# Binding a mixed hydrophobic and acidic surface on TsaE

A surface that places hydrophobic side chains beside carboxylates poses a chemical problem: a binder must shield the first from water without leaving the second short of polar partners. The target here, the bacterial tRNA threonylcarbamoyladenosine biosynthesis protein TsaE, presents such a surface. Every structure below, and every verdict on whether binding strengthens, weakens or holds steady, comes from computation rather than measurement.

Target sequence: MVLISKSPEDTIKIGRKFAHILFPNAIVALVGSLGSGKTVFVKGICQGLGITQEVTSPSFALMNVYQNHIVVFHFDFFRLNSLKEIADLGIEEFLFANGISVIEWAEKAKSFLGNDCIWVTIERLPEMEETSKENWRRIKIEGLPEHLKTRFEN

Starting minibinder, 89 residues: GFTETQLKIIKTKMDIKFAKVLLKHTQRQLKEAREAGEPSALVKMYERRIIDLKAEIAANKALLARLRAQDAAENKARGQPPDNHPLLQ

Computed backbone of the complex, before any changes:
Amino acid sequence: MVLISKSPEDTIKIGRKFAHILFPNAIVALVGSLGSGKTVFVKGICQGLGITQEVTSPSFALMNVYQNHIVVFHFDFFRLNSLKEIADLGIEEFLFANGISVIEWAEKAKSFLGNDCIWVTIERLPEMEETSKENWRRIKIEGLPEHLKTRFEN
Amino acid sequence: GFTETQLKIIKTKMDIKFAKVLLKHTQRQLKEAREAGEPSALVKMYERRIIDLKAEIAANKALLARLRAQDAAENKARGQPPDNHPLLQ
């Protein structure tokens, strides 16, 4: 499915709504360029899960952990340069720990993550060269099971 | 759910894992650079990164030990047994 966000606040609102259809061991794989709004979308997810901790990019530390009723493992693969580095981390320990995993720069691990992930692509709209739309984003969500897609759209 | 101390344990364990992965790859880069006769500046850069990564691992292991002691004290104060959750091991 494809959504348009007109502001960081819109991206947060979409993330909050998206959080309500997530489930234990869900893997949310985020794709987008630097400054596209991946961490803003994660803030939305965490708000929708009732998390009150500050949500920041874990780029230097690889992973942050947040919790309310469910734990969220927030990964950022920006600094990783190979699939071998990702495989050596043993992240499976977290992916199957009955929390929610949210992964920024997830395309670096696409072959490792497989098809059981929900892929969220956030991109600027380059066809729109107007400065008034510089905050606009296209949010594409793929791999969402059909019954959850129906719940999200309603 | 996890306590705040337990969340810090989980994160510190991952920080150690990540630094160990970077150390292993940097050690391989250093070996390859020496064998290829790469410039001294590049070799010294890898040597410095290895020193820094080893120091980071040691500091985080010390932090992890303190956090585990704090978790044990918090469990005792609440009259609860140690949490055996896999992520805390």
């Amino acid at each position: 499915m494809v959504l348009i966000s007109k502001s960081p606040e819109d991206t947060i609102k979409i993330g909050r709504k998206f959080a309500h259809i997530l489930f234990p061991n869900a893997i949310v794989a985020l794709v987008g360029s630097l400054g596209s709004g991946k961490t803003v979308f994660v803030k939305g997810i965490c708000q929708g899960l009732g998390i009150t901790q500050e949500v920041t990019s874990p780029s230097f530390a690889l992973m942050n952990v947040y919790q309310n009723h469910i734990v969220v493992f927030h990964f950022d693969f920006f600094r990783l340069n190979s699939l071998k580095e990702i495989a050596d981390l043993g992240i499976e320990e977290f992916l199957f720990a009955n929390g929610i995993s949210v992964i920024e720069w997830a395309e670096k691990a696409k072959s490792f993550l497989g098809n059981d992930c929900i892929w969220v692509t956030i991109e600027r709209l380059p066809e729109m060269e107007e400065t008034s739309k510089e905050n606009w984003r296209r949010i594409k969500i793929e791999g969402l099971p059909e019954h959850l897609k129906t719940r999200f759209e309603n | 759910g996890f306590t705040e101390t337990q969340l810090k344990i989980i994160k510190t364990k991952m920080d150690i894992k990540f630094a160990k992965v970077l150390l292993k790859h940097t050690q391989r880069q250093l070996k390859e650079a020496r064998e290829a006769g790469e410039p001294s500046a590049l070799v010294k850069m890898y040597e410095r990164r290895i020193i820094d990564l080893k120091a980071e691992i040691a500091a985080n292991k010390a932090l992890l030990a303190r956090l585990r002691a704090q978790d044990a004290a918090e469990n005792k104060a609440r009259g609860q047994p140690p949490d055996n959750h896999p992520l805390l091991q």

The binder lays its first helix across the site. Its Met14 and Phe18 meet target Leu62 and Leu89, while its Lys13 and Lys17 pair with target Glu93. Toward one end, binder Phe2, Leu7 and Lys11 follow a target strand running from Met63 to Gln67. Toward the other, binder Val21 and His25 face an acidic target helix carrying Glu85 and Asp88. Separately, Leu87 in the binder's tail reaches a patch around target Phe73.

Each design makes substitutions in the current lead, the best binder so far, and is compared with it. The starting sequence is the first lead.

## The tail and the acidic helix

Design 1 combines L7H and L87Q and is predicted to bind far worse. In the lead, binder Leu7 rests against target Val65 and Gln67, and binder Leu87 against target Phe73, Glu93, Phe94 and Ala97. With both leucines made polar, the binder cannot be placed reliably. Lost hydrophobic packing is a plausible cause, but neither substitution can be singled out.

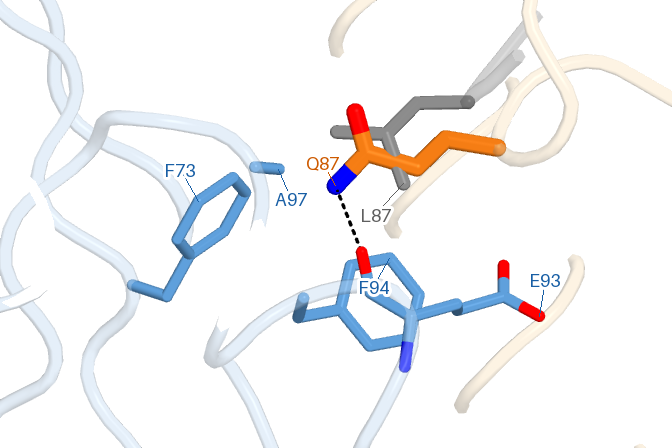
L87Q near target Phe73, Glu93, Phe94 and Ala97, with the old side chain gray, the new one orange and target residues blue. Each close-up shows one of several predicted models, with close polar atoms joined by dashes; the discussion ignores those that don't recur across predictions.

With D15I, L22Y and H25D, design 2 is predicted to bind worse. Binder His25 lies against target Lys84 and Glu85, and its replacement brings a negative charge near that glutamate, which suggests repulsion. Binder Ile15 and Tyr22 make little or no contact, and binder Lys11 loses its hydrogen bond to the backbone of target Met63.

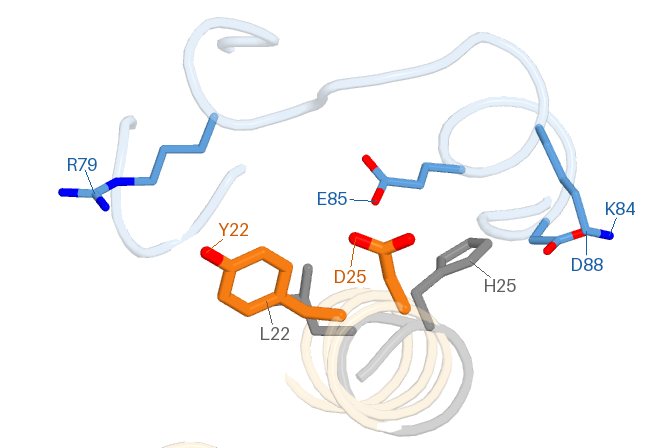
H25D and L22Y beside target Arg79, Lys84, Glu85 and Asp88.

Design 3 carries V21Q and L87Y, and its predicted binding is far worse. Binder Val21 had nestled among target Glu85, Asp88 and Leu89, so the helix and the tail are altered together. No dependable model of the complex emerges, leaving no new contacts to interpret.

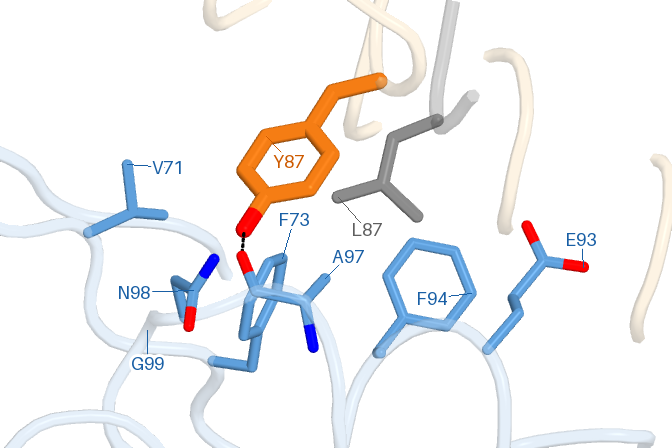
L87Y with the target region around Phe73, Glu93, Phe94 and Ala97.

V21K alone, design 4, is predicted to bind worse. The lysine hydrogen-bonds to the backbone of target Asp88, but forms no salt bridge and gives up valine's packing against target Glu85. Nearby acids do not guarantee that a positive charge helps; this spot seems to suit a compact side chain.

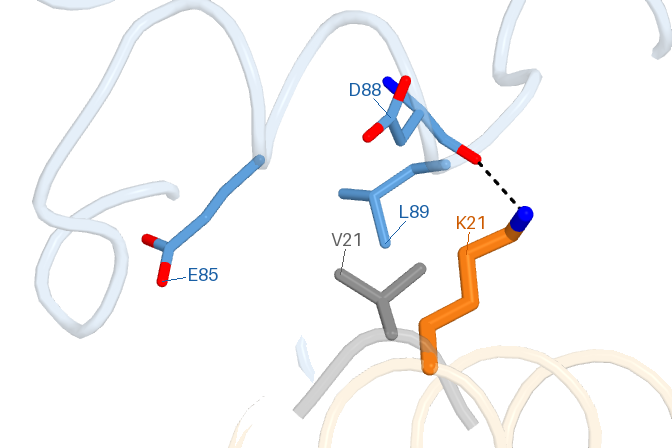
V21K among target Glu85, Asp88 and Leu89.

## The central pocket and its neighbors

Design 5 pairs M14W with F18A and is predicted to bind better. Tryptophan keeps methionine's contacts with target Leu62, Met63, Leu89 and Phe94, extends to target Phe75 and Ile91, and hydrogen-bonds to the backbone of target Ala61. An indole suits such a pocket because it offers a broad nonpolar face and an NH donor. Alanine surrenders most of the phenylalanine's packing, and binder Lys17 loses its salt bridge. The smaller neighbor may make room for the indole, though the two effects are not separated. This design becomes the current lead.

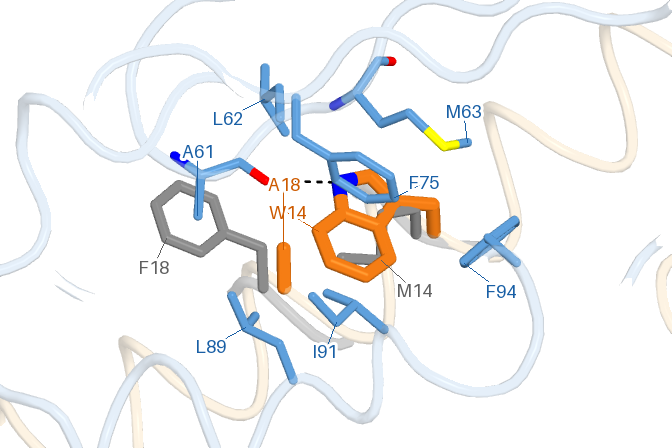
M14W and F18A with target Ala61, Leu62, Met63, Phe75, Leu89, Ile91 and Phe94.

L87E, the only substitution in design 6, is predicted to make binding far worse. Glutamate still touches target Phe94 and Ala97 but no longer reaches target Phe73 or Glu93. Here the tail position is isolated, and the likely lesson is that a carboxylate is costly on a hydrophobic patch, especially beside another acid.

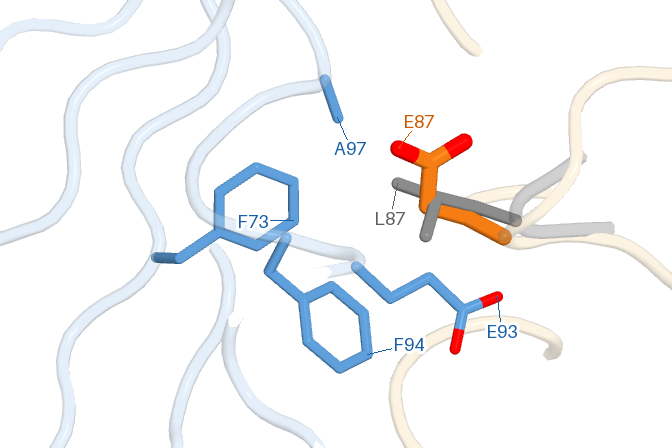
L87E beside target Phe73, Glu93, Phe94 and Ala97.

## The polar edges

Design 7 introduces F2H, K11P and H25N and is predicted to bind far worse. Binder His2 retains the backbone hydrogen bond to target Gln67, and binder Asn25 bonds to target Glu85. Proline sits against target Met63 and Val65 but cannot supply lysine's hydrogen bond, and the bond from binder Trp14 to target Ala61 also disappears. Lacking a backbone NH, proline may distort the helix enough to outweigh some new packing elsewhere.

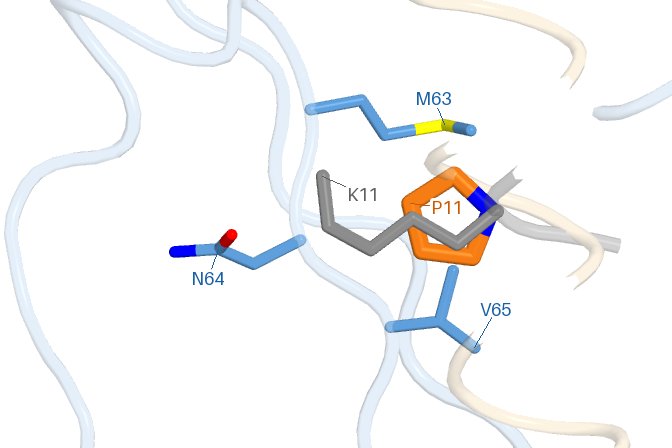
K11P next to target Met63, Asn64 and Val65.

For H25R, design 8, the prediction is better binding. Where histidine simply leans on target Glu85, arginine forms a salt bridge with it, contacts target Asn81 and hydrogen-bonds to the backbone of target Arg79. Its reach and multiple donors appear to suit this edge, although binder Lys17 loses a hydrogen bond to the backbone of target Leu89. H25R joins the current lead.

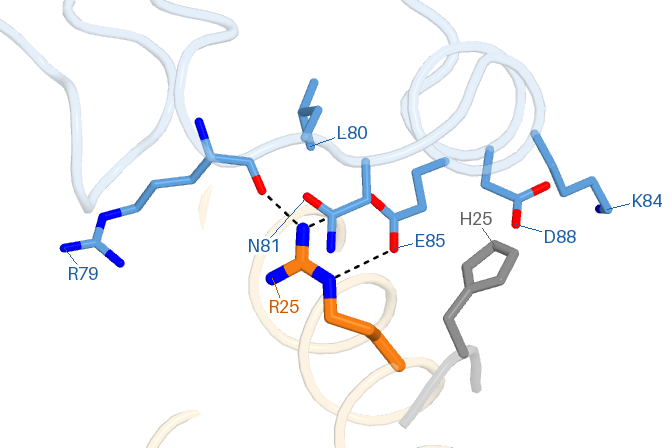
H25R with target Arg79, Asn81, Glu85 and their neighbors.

Design 9 makes G1T, K24R and R25Q and is predicted to bind better. Binder Thr1 settles against target Gln67 and His69, where glycine offered almost nothing. Binder Arg24 keeps the salt bridge that lysine makes with target Asp88 in the lead, without lysine's close approach to the positive target Lys84. Binder Gln25 preserves the bond to target Arg79 and hydrogen-bonds to target Glu85, whose salt bridge passes to binder Arg28. Binder Leu22 also gains packing against target Phe60 and Leu62. Any of these changes could contribute, and all three substitutions enter the current lead.

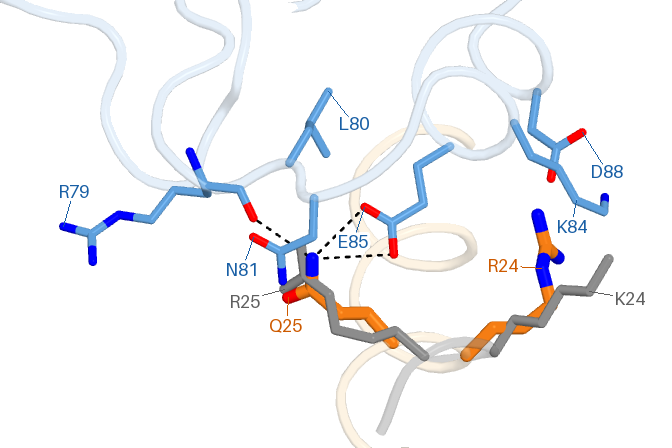
R25Q and K24R facing target Arg79, Lys84, Glu85 and Asp88.

With F2T, K11S and L87I, design 10 is predicted to bind far worse. Binder Thr2 keeps the backbone bond to target Gln67, but binder Thr1 loses its packing and the short serine misses the backbone of target Met63. In the tail, isoleucine loses target Phe73. Since it is about as hydrophobic as leucine, shape may matter there, though the other losses cloud the comparison.

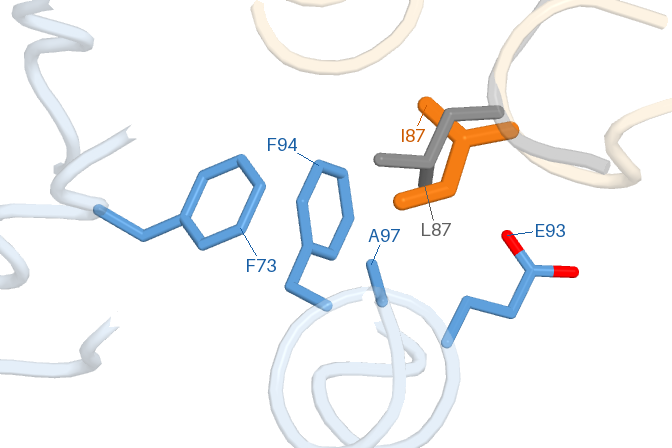
L87I near target Phe73, Glu93, Phe94 and Ala97.

Design 11, R24Q, is predicted to bind about as well as the current lead, which stays in place. The salt bridge to target Asp88 gives way to a glancing contact. This ion pair apparently adds little, perhaps because water competes well for both charges.

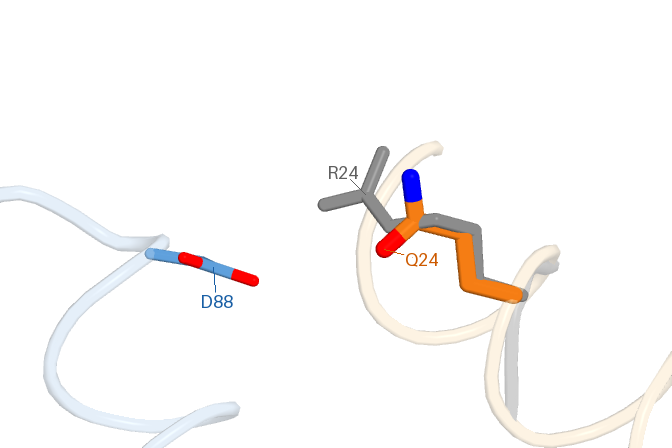
R24Q opposite target Asp88.

## The helix face and the tail patch

V21L and L87Y give design 12, predicted to bind far worse. Binder Leu21 trades contact with target Asp88 for target Leu80, and binder Leu22 comes away from target Leu62. Tyrosine hydrogen-bonds to the backbones of target Glu93 and Phe94 but leaves target Phe73. The added bonds do not seem to repay the disturbed packing.

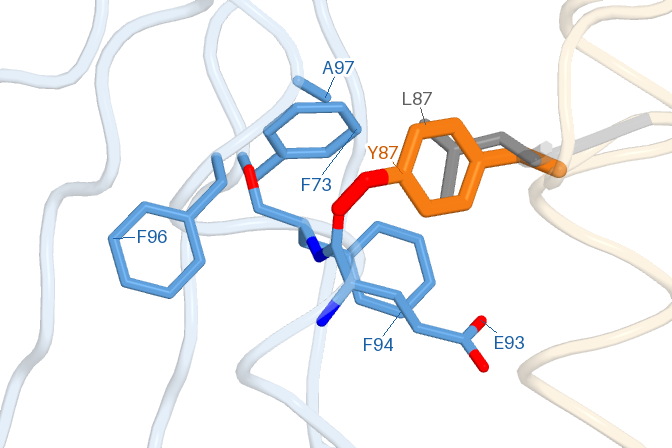
L87Y with target Phe73, Glu93, Phe94, Phe96 and Ala97.

In design 13, K17F is predicted to bind worse. In the current lead, binder Lys17 lies along target Leu89 and again pairs with target Glu93, whereas phenylalanine only grazes the leucine. Binder Leu22 also loses target Phe60. Lysine probably fits this boundary because it has a nonpolar stem and a charged tip.

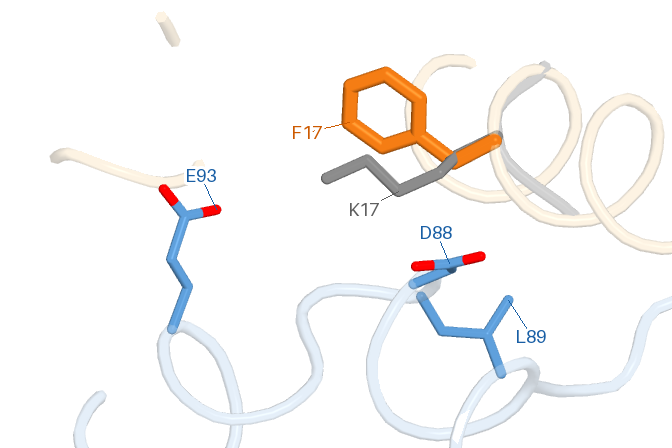
K17F beside target Asp88, Leu89 and Glu93.

Design 14 combines W14Y and L22M, and predicted binding is worse. Tyrosine keeps much of the pocket but loses target Ile91 and the hydrogen bond to target Ala61. Methionine leaves target Phe60 and Leu62 and merely brushes target Arg79 and Leu80. Either loss could account for the result.

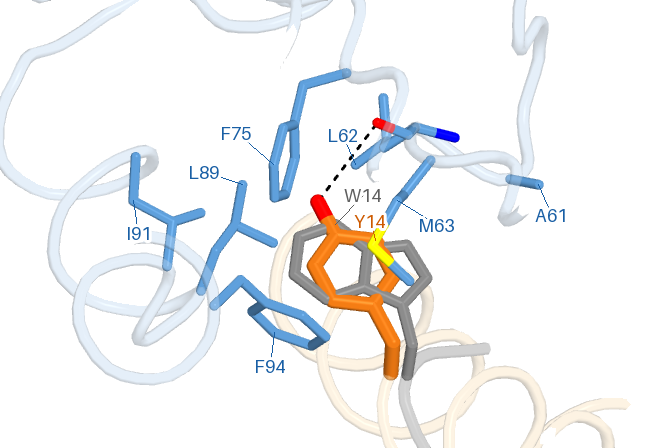
W14Y amid target Ala61, Leu62, Met63, Phe75, Leu89, Ile91 and Phe94.

V21H, design 15, is predicted to bind worse. Histidine hydrogen-bonds to target Glu85 and touches target Leu80, but abandons target Asp88 and Leu89. Nearby, binder Leu22 loses target Leu62, and binder Gln25 loses its bond to target Arg79. As with lysine here, a larger side chain seems to gain a polar contact at the expense of fit.

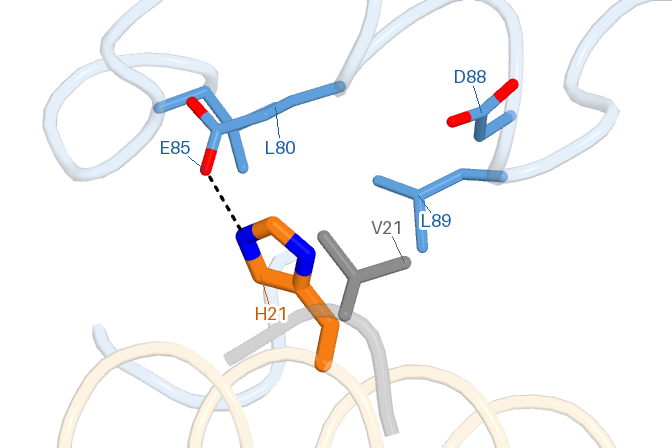
V21H among target Leu80, Glu85, Asp88 and Leu89.

Design 16, with L22F and L87R, is predicted to bind worse. Binder Phe22 keeps target Phe60 and Leu62 and adds target Arg79. Arginine largely vacates the tail patch, and the binder's adjacent Leu88 takes up contact with target Phe73, Glu93 and Phe94. This replacement leucine may cushion the loss.

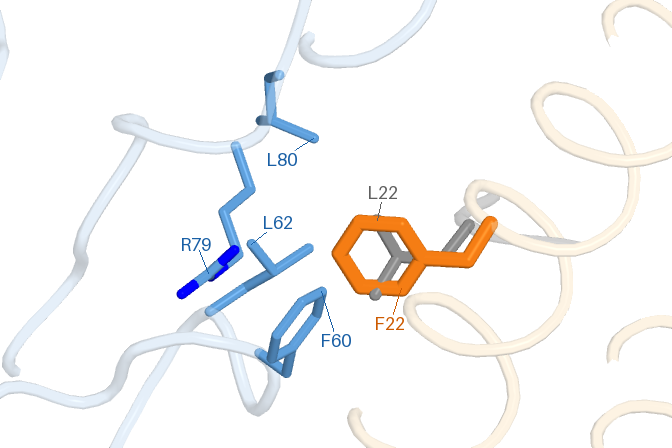
L22F with target Phe60, Leu62, Arg79 and Leu80.

For K11E, K17R and L87V together, design 17, the prediction is worse binding. Binder Glu11 contacts target Val65 but cannot donate lysine's hydrogen bond. Binder Arg17 keeps the salt bridge to target Glu93 and bonds to the backbones of target Leu89 and Gly90, while the shorter valine misses target Phe73 and Ala97. The losses at the strand and tail may outweigh the new polar contacts.

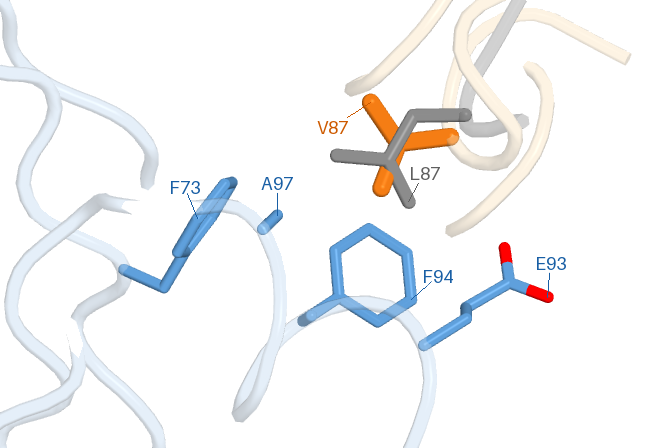
L87V near target Phe73, Glu93, Phe94 and Ala97.

Design 18 carries D15F and L87H and is predicted to bind far worse. Phenylalanine rests on target Ala61, which aspartate scarcely reached, but binder Lys11 loses its hydrogen bond and binder Leu22 loses target Phe60. Histidine keeps the tail's other contacts but not target Phe73, a loss shared by every replacement of binder Leu87 that could be placed reliably.

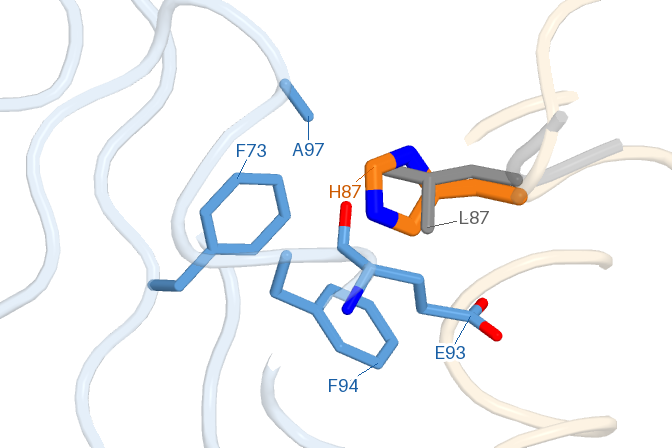
L87H beside target Phe73, Glu93, Phe94 and Ala97.

## The interface as a whole

Design 9 is the best overall. It carries G1T, M14W, F18A, K24R and H25Q, has a confidently modelled interface, and is predicted to bind far better than the starting binder.

Final sequence: TFTETQLKIIKTKWDIKAAKVLLRQTQRQLKEAREAGEPSALVKMYERRIIDLKAEIAANKALLARLRAQDAAENKARGQPPDNHPLLQ

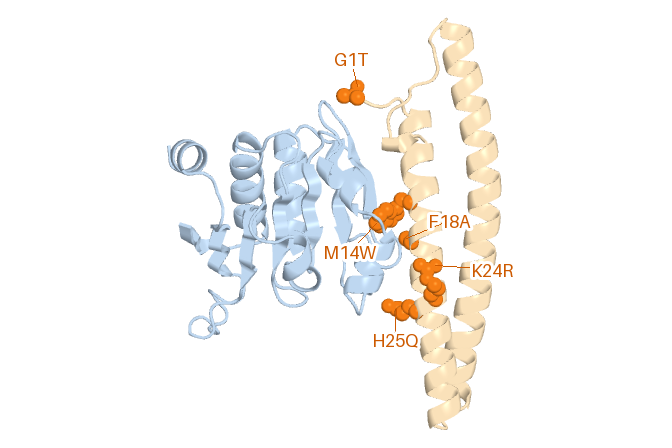
The whole final complex, with the target pale blue, the binder pale orange and side chains that differ from the start as orange spheres.

The predictions favor a binder with two hydrophobic anchors. One is tryptophan at position 14, introduced with alanine at 18, which reaches target Phe75 and Ile91 and bonds to the backbone of target Ala61. The other is leucine at binder position 87, against target Phe73 and Phe94. Along the binder's helix, compact Val21 and nonpolar Leu22 extend the packing.

Around these anchors, the predictions favor hydrogen-bond donors: binder Lys11 for the backbone of target Met63, binder Lys17 for target Glu93, and glutamine or arginine at binder position 25 for target Arg79 and Glu85. Binder position 24 accepts arginine or glutamine about equally.

They disfavor replacing binder Leu87, enlarging binder Val21 or putting phenylalanine at binder position 17. Proline within the helix and an acid facing target Glu85 also look risky, though both appear only alongside other substitutions. On this surface, a new hydrogen bond is seldom predicted to help when it costs well-fitted packing.